The target was an HTH hxlR-type domain-containing protein from bacteria.

Target sequence: MENCGFATALRAIEGKWKVDILCELGKAARRFGRLRQAIPLISEKMLAQQLRELEADGLVSRTTYPEIPPKVVYALTERGAALNVAAAALCKWGEEFGGDNKVRPEARVVAAG

Starting antibody Fv, with each chain numbered sequentially: VH: DVQLQESGPSLVKPSQTLSLTCSVTGDSITNNFYSWIRKFPGNRLEYMGYVFSSGNIYYNPSLKSRISITRDTSKNQYYLDLNSVTTEDTATYYCANDYDFYWGQGTLVTVSA VL: DIVLTQSPATLSVTPGNSVSLSCRASQSVRRNLHWYQQKSHESPRLLIKYASTRESGIPSRFRGRGRGTRFRLSINSVETEDFGMYFCQQTKGDLETFGGGTKLEIK

Co-folded model of the target and the binder:
């Protein structure tokens, strides 16, 4: 897996919270506070750290709008959106084949797209 | 376009409180994490604490008994109070924007009888 | 606390030669390590962010590499304006920390 495209994709989302952040940004562009509310267990420091890493990897953009006061919004880049499409397939696989506790039908949370 | 400017007294007597102001222009202090950092004689740097976008504060544990960081969003300023100073608190004090790596010019504070 | 250990403490070099500065973290910071230059009476100047990304306006002779606990800053063909203090910063921990610095001086 060291130099294959699958391993490259996995490294891009490594870390505890990156999948959650990408999932939320797949729904809409968000300000920092909105992201934090959507991921209630993440600390502010961790959210900032994960966003900085995602921006450095070209998956998330941070745009400052010249309002008064200035508004900062995070959004998926084209690369980030493409990664979310690929991640949705993995999520569907996990819902269908993952885990040893799939013996009972239940309502399932739809994977974020 | 973001500028940070430290202001406050350059001389403080031992046992008194060191109080500094950081004035921020070009960004709202609620869009980013803003911090206080100091540089001792001999070039050692120490992170003192930061105020999060939410207004929550993180303090360096080694300073927690003596430090207070506050902010005034209407003035776009945040503040440092360091109590019970000694000559070992002599340092150049910087305010900084954590996400974008902007630093103020720094202000030297000397603690001397 | 995540301790950053920079080595060597001082590097003496003749302009035109190349150097490499080391920063070691006491635990993994992944790529959350940044390099600064600071000259006398100036604020720190960001050179490299996230281990290897050069900040806008920084000459290509500056290169960062590393991941995890071991990081290096390379300066190819040192110029006279490069002399000064260099330090690393980690931003992974709740408490951000700095290395003790490396002084780059003329031989």
């Amino acid at each position: 897996m060291e130099n294959c495209g699958f391993a490259t994709a996995l490294r891009a989302i490594e870390g505890k919270w990156k999948v959650d952040i990408l999932c939320e940004l797949g729904k809409a562009a968000r300000r920092f506070g909105r992201l934090r509310q959507a991921i209630p267990l993440i600390s502010e420091k961790m959210l900032a750290q994960q966003l900085r890493e995602l921006e450095a990897d070209g998956l998330v953009s941070r745009t400052t709008y010249p309002e008064i006061p200035p508004k900062v919004v995070y959004a998926l880049t084209e690369r980030g959106a493409a990664l979310n499409v690929a991640a949705a397939a993995l999520c569907k696989w996990g819902e269908e084949f993952g885990g040893d506790n799939k013996v009972r039908p239940e309502a399932r949370v739809v994977a974020a797209g | 376009d973001v500028q940070l400017q430290e202001s406050g007294p350059s001389l403080v007597k031992p046992s008194q409180t060191l109080s500094l102001t950081c004035s921020v222009t070009g960004d709202s202090i609620t869009n980013n994490f803003y911090s206080w950092i100091r540089k001792f004689p001999g070039n050692r740097l120490e992170y003192m604490g930061y105020v999060f976008s939410s207004g929550n504060i993180y303090y360096n544990p080694s300073l927690k008994s003596r430090i207070s960081i506050t902010r005034d969003t209407s003035k776009n300023q945040y503040y440092l109070d360091l109590n019970s100073v000694t000559t070992e608190d002599t340092a150049t004090y910087y305010c900084a924007n954590d996400y974008d790596f902007y630093w103020g010019q720094g202000t030297l504070v000397t603690v001397s009888a | 606390d995540i301790v950053l250990t920079q080595s060597p403490a001082t590097l003496s070099v003749t302009p035109g030669n190349s150097v490499s500065l080391s920063c070691r973290a006491s635990q993994s910071v992944r790529r959350n390590l940044h390099w600064y230059q600071q000259k006398s009476h100036e604020s720190p100047r960001l050179l490299i962010k996230y281990a290897s990304t050069r900040e806008s306006g920084i000459p290509s002779r500056f290169r960062g590499r590393g991941r995890g606990t071991r990081f290096r800053l390379s300066i190819n063909s040192v110029e006279t304006e490069d002399f000064g203090m260099y330090f690393c910063q980690q931003t992974k921990g709740d408490l951000e920390t700095f290395g003790g610095g490396t002084k780059l001086e003329i031989k």

All structures and binding effects described here were computed, and none was measured.

The first variant swapped heavy-chain Phe52 to Met in CDR-H2 and was predicted to stabilize the complex. Phenylalanine had rested against target Glu44 and Lys45, whereas methionine touched only Glu44. Although two contacts elsewhere were lost, the backbone of heavy-chain Ser53 gained a hydrogen bond to Glu44, suggesting that a flexible side chain let the loop settle better than a rigid ring did. This variant became the working design.

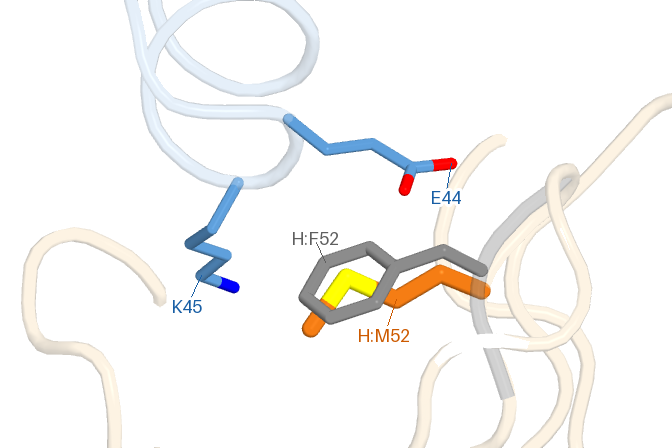
Heavy-chain Phe52 to Met beside target Glu44 and Lys45, with the old side chain in gray, the new one in orange and target residues in blue. Each close-up shows one of several predicted models, with close polar atoms joined by dashes; the text goes by what most predictions agree on, which may be fewer bonds.

Swapping heavy-chain Ser54 to Asp, in the same loop, was predicted to destabilize the complex greatly. Serine had hydrogen-bonded to target Glu44 through both its backbone and its hydroxyl. With aspartate, no reliable bound arrangement emerged, so its contacts could not be described. A larger, negatively charged group probably fitted poorly beside the glutamate, and Ser54 was retained.

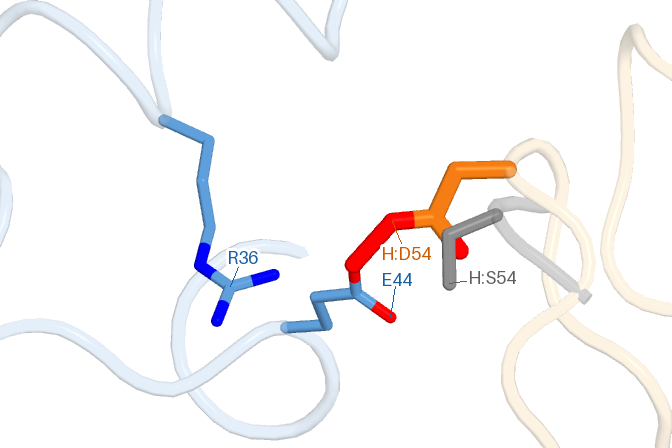
Heavy-chain Ser54 to Asp, with target Arg36 and Glu44.

The next variant combined heavy-chain Tyr99 to Leu, light-chain Asn32 to Gly and light-chain Tyr50 to His, and a large destabilization was predicted. In CDR-H3, leucine still lay against target Arg52 and Arg62. In CDR-L1, glycine gave up the asparagine's hydrogen bond and packing with target Glu53. In CDR-L2, histidine stayed against target Arg52 and Ala56 but lacked the tyrosine's hydrogen bond to Arg52. The lost polar contacts offered a plausible explanation, though no single swap could be blamed, and none was kept.

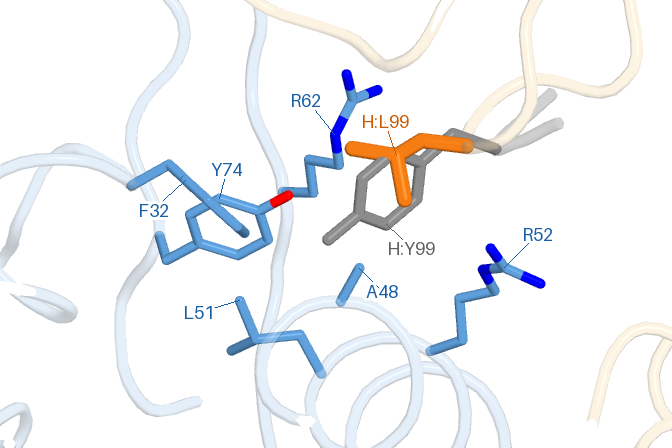
Heavy-chain Tyr99 to Leu, with target residues including Leu51, Arg52 and Arg62.

Heavy-chain Ser53 to Glu, in CDR-H2, was predicted to stabilize the complex. The backbone hydrogen bond to target Glu44 persisted, and the longer side chain now reached target Phe32. The backbone of light-chain Thr91 also regained a hydrogen bond to target Lys45. Glutamate's methylene groups can lie against an aromatic ring, and this extra packing may have supplied the benefit. The swap joined Met52 in the working design.

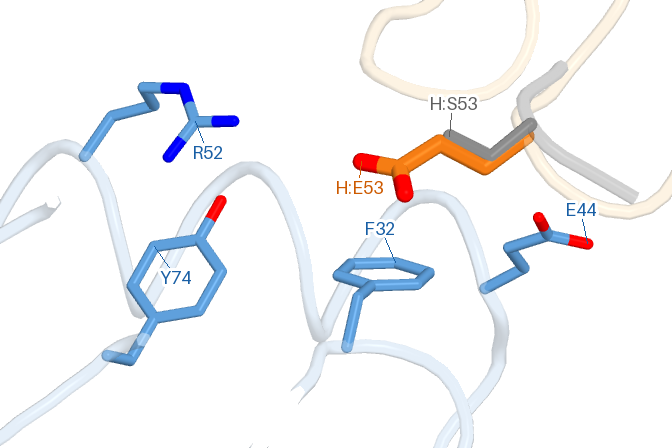
Heavy-chain Ser53 to Glu, with target Phe32, Glu44, Arg52 and Tyr74.

Changing that same residue, heavy-chain Glu53 to Gln, left predicted stability essentially unchanged. Glutamine preserved both the packing against target Phe32 and the backbone bond to Glu44. Since the two side chains are similar in shape, reach appeared to matter more here than charge. The working design kept glutamate.

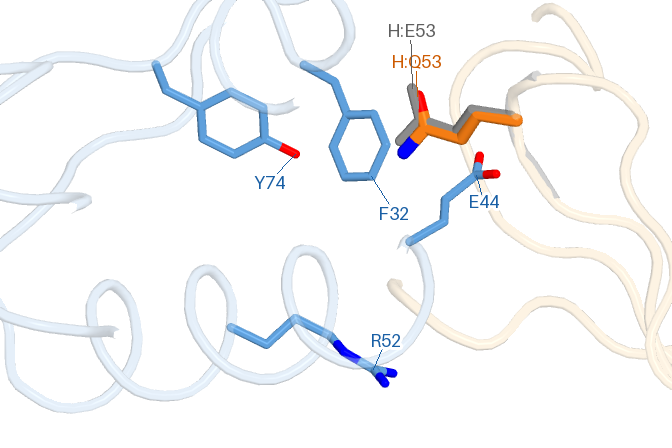
Heavy-chain Glu53 to Gln, with target Phe32, Glu44, Arg52 and Tyr74.

In CDR-L3, light-chain Lys92 to Thr was predicted to destabilize the complex. Both residues hydrogen-bonded to target Gln49 through the backbone, but neighbouring light-chain Thr91 lost its backbone bond to target Lys45. The short, branched threonine may have shifted the loop, and it also removed a positive charge from a region facing acidic target residues. Lysine stayed.

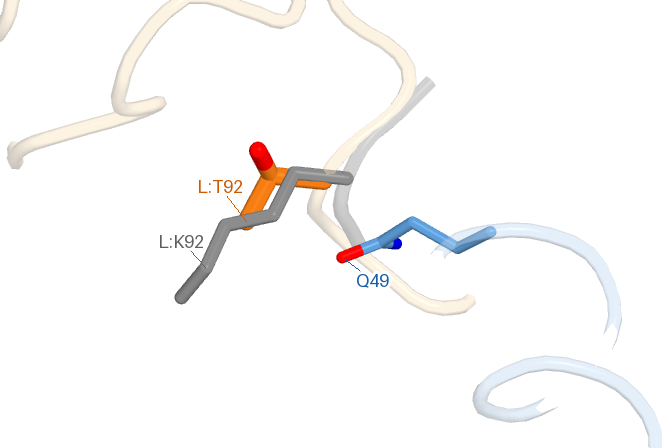
Light-chain Lys92 to Thr, with target Gln49.

Heavy-chain Asn32 to Asp, heavy-chain Phe101 to Met and light-chain Arg30 to Tyr were introduced together and were predicted to stabilize the complex. In CDR-H1, position 32 traded a hydrogen bond to target Arg62 for a salt bridge with target Arg52. Position 101, in CDR-H3, made no lasting target contact before or after. In CDR-L1, arginine's hydrogen bond to target Gln49 and salt bridge with target Glu53 gave way to tyrosine packing against Glu53 and hydrogen-bonding to target Asp57.

Elsewhere, heavy-chain Tyr50 came to rest on target Lys45 and light-chain Lys92 paired with target Glu53, while two light-chain backbone bonds to Gln49 disappeared. The new salt bridges could have contributed, but this variant alone could not apportion the gain. All three swaps entered the working design.

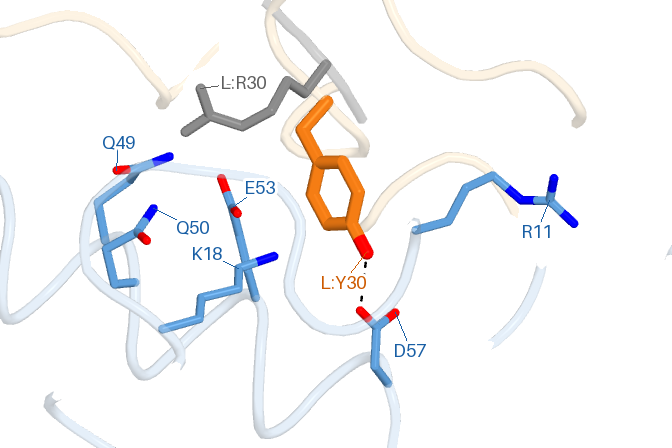
Light-chain Arg30 to Tyr, with target residues including Gln49, Glu53 and Asp57.

Light-chain Tyr30 to His was predicted to be about neutral for the complex. Histidine left target Glu53 and Asp57 and hydrogen-bonded to target Glu14 instead. Light-chain Lys92 lost its salt bridge with target Glu53 but recovered its backbone bond to Gln49. This part of the target apparently offered several interchangeable polar partners. Tyrosine remained in the working design.

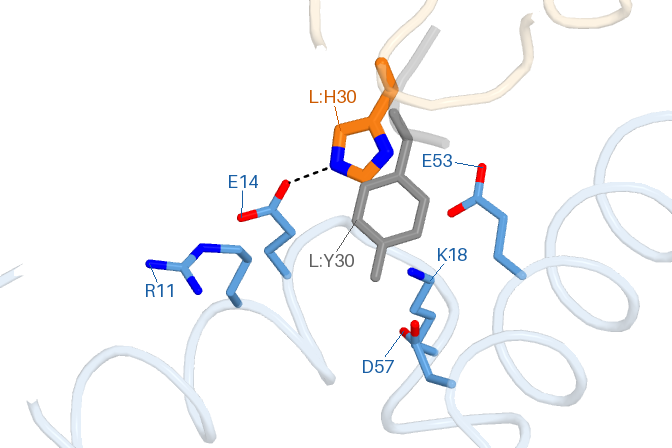
Light-chain Tyr30 to His, with target residues including Glu14, Glu53 and Asp57.

For heavy-chain Ser54 to Asn, the prediction was a large destabilization. Asparagine touched target Glu44 and hydrogen-bonded to it, but the backbone bonds to Glu44 from both heavy-chain positions 53 and 54 were lost. Because asparagine is neutral, charge alone was unlikely to explain the earlier aspartate result. Both side chains may simply have been too large for the loop to close around Glu44, and serine was kept.

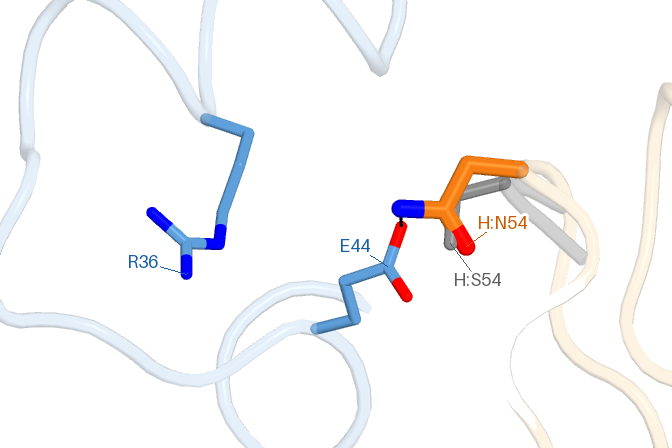
Heavy-chain Ser54 to Asn, with target Arg36 and Glu44.

A variant carrying heavy-chain Asp32 to Gly, light-chain Tyr30 to Phe and light-chain Gly93 to Ala was predicted to destabilize the complex. Glycine abolished the salt bridge with target Arg52. Phenylalanine, lacking the hydroxyl that had bonded to target Asp57, left that residue and Glu53 and only grazed target Glu14. Position 93 in CDR-L3 made marginal contact with target Lys45 either way, and light-chain Lys92 lost its salt bridge. Removing polar partners from a charged surface probably accounted for the decline, although the swaps were not separated. All three were discarded.

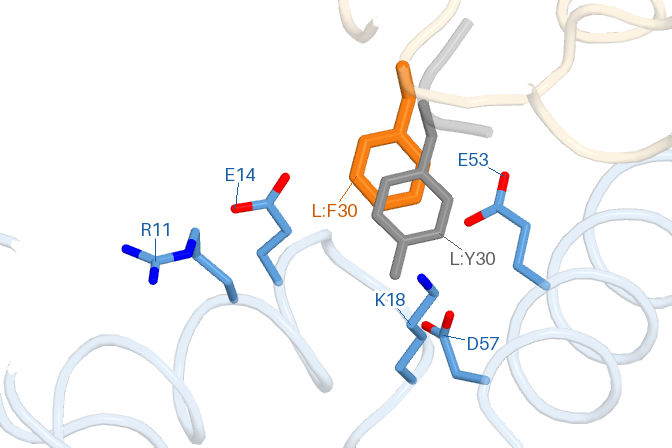
Light-chain Tyr30 to Phe, with target residues including Glu14, Glu53 and Asp57.

The reversal of light-chain Tyr30 to Arg produced no appreciable change in predicted stability. Arginine recovered its hydrogen bond to target Gln49 and its salt bridge with target Glu53, while light-chain Lys92 lost its own bridge to that glutamate. The two backbone bonds to Gln49 also returned. This suggested that the earlier three-swap gain owed more to the heavy-chain changes than to tyrosine, with Asp32 the likelier contributor because it touched the target. The working design was left as it was.

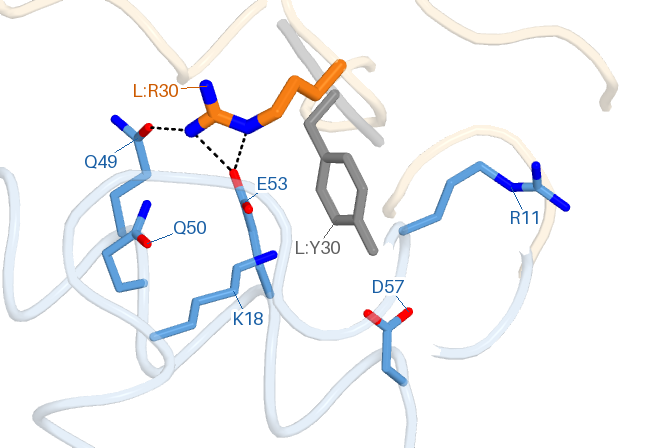
Light-chain Tyr30 to Arg, with target residues including Gln49, Glu53 and Asp57.

Heavy-chain Ser54 to Arg was predicted to destabilize the complex severely. Arginine lay against target Glu44 and kept the backbone hydrogen bond, but it formed no salt bridge and did not replace the hydroxyl's bond. Heavy-chain Glu53 also lost its backbone bond to Glu44. Acidic, neutral and basic replacements had thus all fared badly, pointing to a need for serine's small size and hydroxyl, which the working design retained.

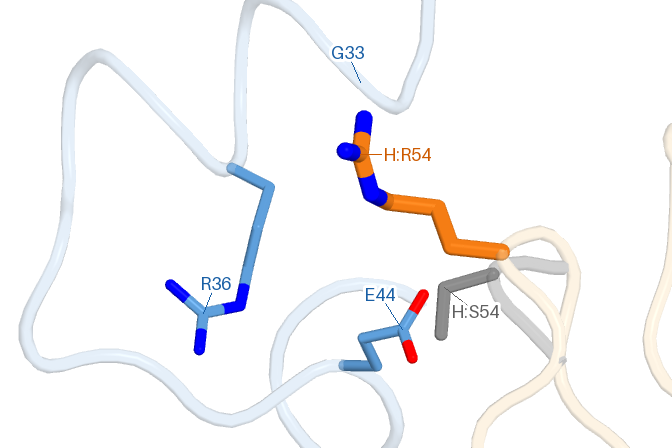
Heavy-chain Ser54 to Arg, with target Gly33, Arg36 and Glu44.

Together, heavy-chain Asn56 to Ser, light-chain Tyr30 to Arg and light-chain Lys92 to Arg were predicted neither to stabilize nor to destabilize the complex appreciably. The shorter serine in CDR-H2 lost the hydrogen bond to target Glu44. Light-chain Arg30 paired with target Glu53 and bonded to the backbone of target Glu14, but came near the like-charged target Lys18. Light-chain Arg92 exchanged lysine's salt bridge for side-chain and backbone hydrogen bonds to target Gln49. Gains and losses may have cancelled, and the swaps were not adopted.

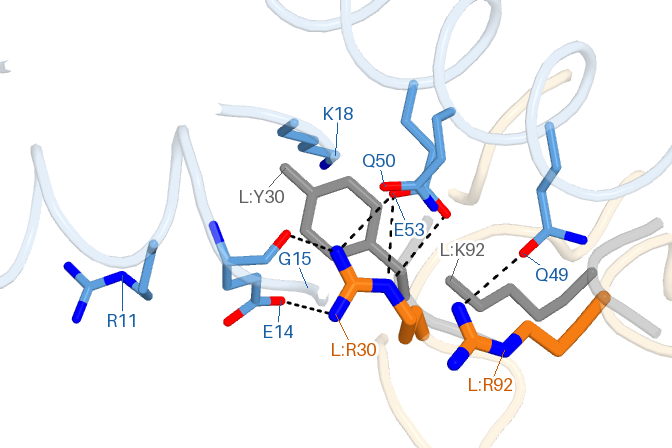
Light-chain Tyr30 to Arg and Lys92 to Arg, with target residues including Glu14, Lys18, Gln49 and Glu53.

In CDR-H3, heavy-chain Asp98 to Ile brought a large predicted destabilization. Aspartate's salt bridge with target Arg52 was replaced by a backbone hydrogen bond. Heavy-chain Asp32 lost its bridge to the same arginine, and heavy-chain Asn56 lost its bond to target Glu44. New contacts, including a salt bridge from heavy-chain Asp100 to target Arg62, did not compensate. Leaving Arg52 without either acidic partner was probably the main cost, and Asp98 stayed.

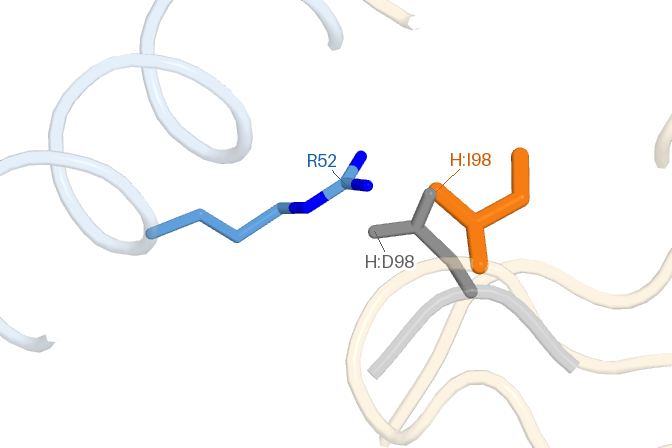
Heavy-chain Asp98 to Ile, with target Arg52.

Swapping heavy-chain Phe33 to Tyr, in CDR-H1, was predicted to destabilize the complex. Phenylalanine had nestled among target Phe32, Glu44, Lys45 and Ala48, whereas tyrosine touched only the latter two. Its hydroxyl found no hydrogen-bond partner on the target and may have displaced the ring from a snug site. Despite some new contacts elsewhere, the swap was set aside.

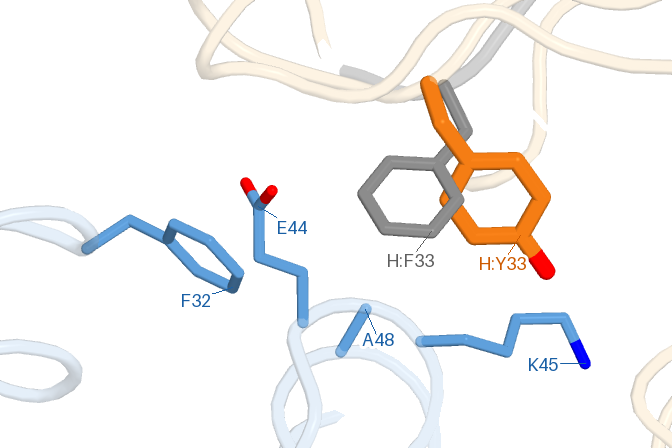
Heavy-chain Phe33 to Tyr, with target Phe32, Glu44, Lys45 and Ala48.

Heavy-chain Asn31 to Asp, also in CDR-H1, was predicted to make the complex less stable. The residue kept its backbone bond to target Arg62 and its packing against target Val72, and it gained a salt bridge with target Arg31. However, it lost the hydrogen bond to the backbone of target Pro70. Asparagine's amide can donate to a backbone carbonyl, which a carboxylate cannot, and that bond was apparently worth more than the new charge pair. Asparagine was retained.

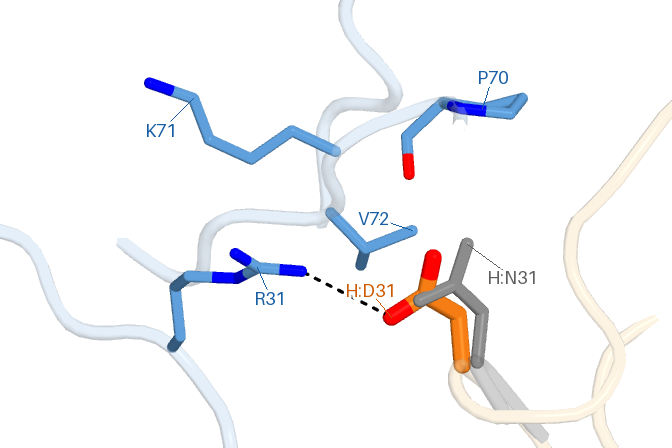
Heavy-chain Asn31 to Asp, with target Arg31, Pro70, Lys71 and Val72.

With heavy-chain Met52 to His, the complex was predicted to be far less stable. Methionine had only packed against target Glu44, while histidine also hydrogen-bonded to it and touched target Phe32. Yet heavy-chain Glu53 and Ser54 both lost their backbone bonds to Glu44, and heavy-chain Phe33 lost contact with Phe32. As with the original phenylalanine, a rigid ring here seemed to hinder the loop's approach to Glu44, so methionine stayed.

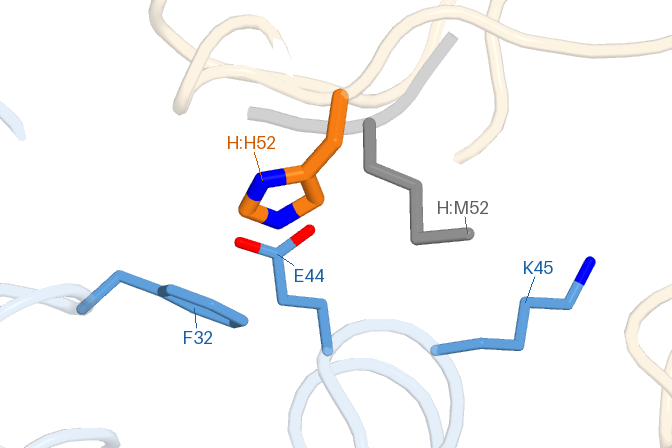
Heavy-chain Met52 to His, with target Phe32, Glu44 and Lys45.

The best design overall was the working design carrying heavy-chain Asn32 to Asp, Phe52 to Met, Ser53 to Glu and Phe101 to Met, together with light-chain Arg30 to Tyr. It was predicted to form a far more stable complex than the starting antibody, and its interface was modelled with confidence.

Final sequences: VH: DVQLQESGPSLVKPSQTLSLTCSVTGDSITNDFYSWIRKFPGNRLEYMGYVMESGNIYYNPSLKSRISITRDTSKNQYYLDLNSVTTEDTATYYCANDYDMYWGQGTLVTVSA VL: DIVLTQSPATLSVTPGNSVSLSCRASQSVYRNLHWYQQKSHESPRLLIKYASTRESGIPSRFRGRGRGTRFRLSINSVETEDFGMYFCQQTKGDLETFGGGTKLEIK

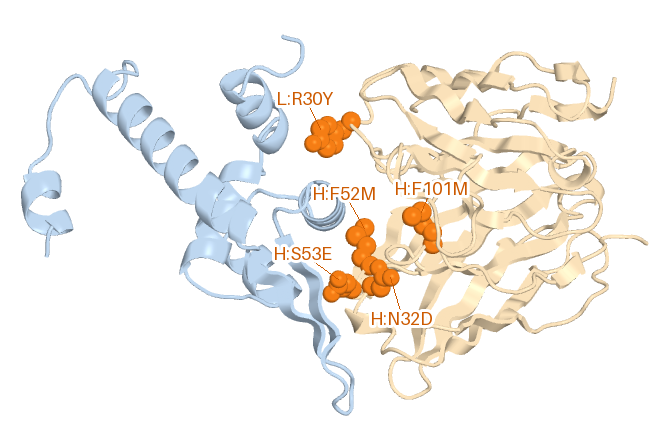
The whole final complex, with the target in pale blue, the binder in pale orange and side chains that differ from the start as orange spheres.

The predictions favored a binder anchored on two helical target residues, Glu44 and Arg52. Glu44 was best held by CDR-H2 backbone hydrogen bonds, with a small serine at heavy-chain 54 and a flexible methionine at 52. Arg52 favored acidic partners, clearly at heavy-chain 98 and probably at 32. Around target Phe32, the preferred residues were phenylalanine at heavy-chain 33 and a side chain with the reach of glutamate or glutamine at 53, while the backbone of target Pro70 favored an amide donor at heavy-chain 31.

The light chain was more permissive near target Gln49 and Glu53. Tyrosine, histidine and arginine served about equally at position 30, and a long basic residue appeared to suit position 92. Light-chain Asn32 and Tyr50 and heavy-chain Tyr99 seemed worth preserving, though they were tested only as a group. The predictions argued against larger residues at heavy-chain 54, rings at 52, an added hydroxyl at 33, an acid at 31, a hydrophobic residue at 98 and threonine at light-chain 92. More generally, they disfavored new side-chain contacts that came at the expense of hydrogen bonds involving the backbone, especially around target Glu44.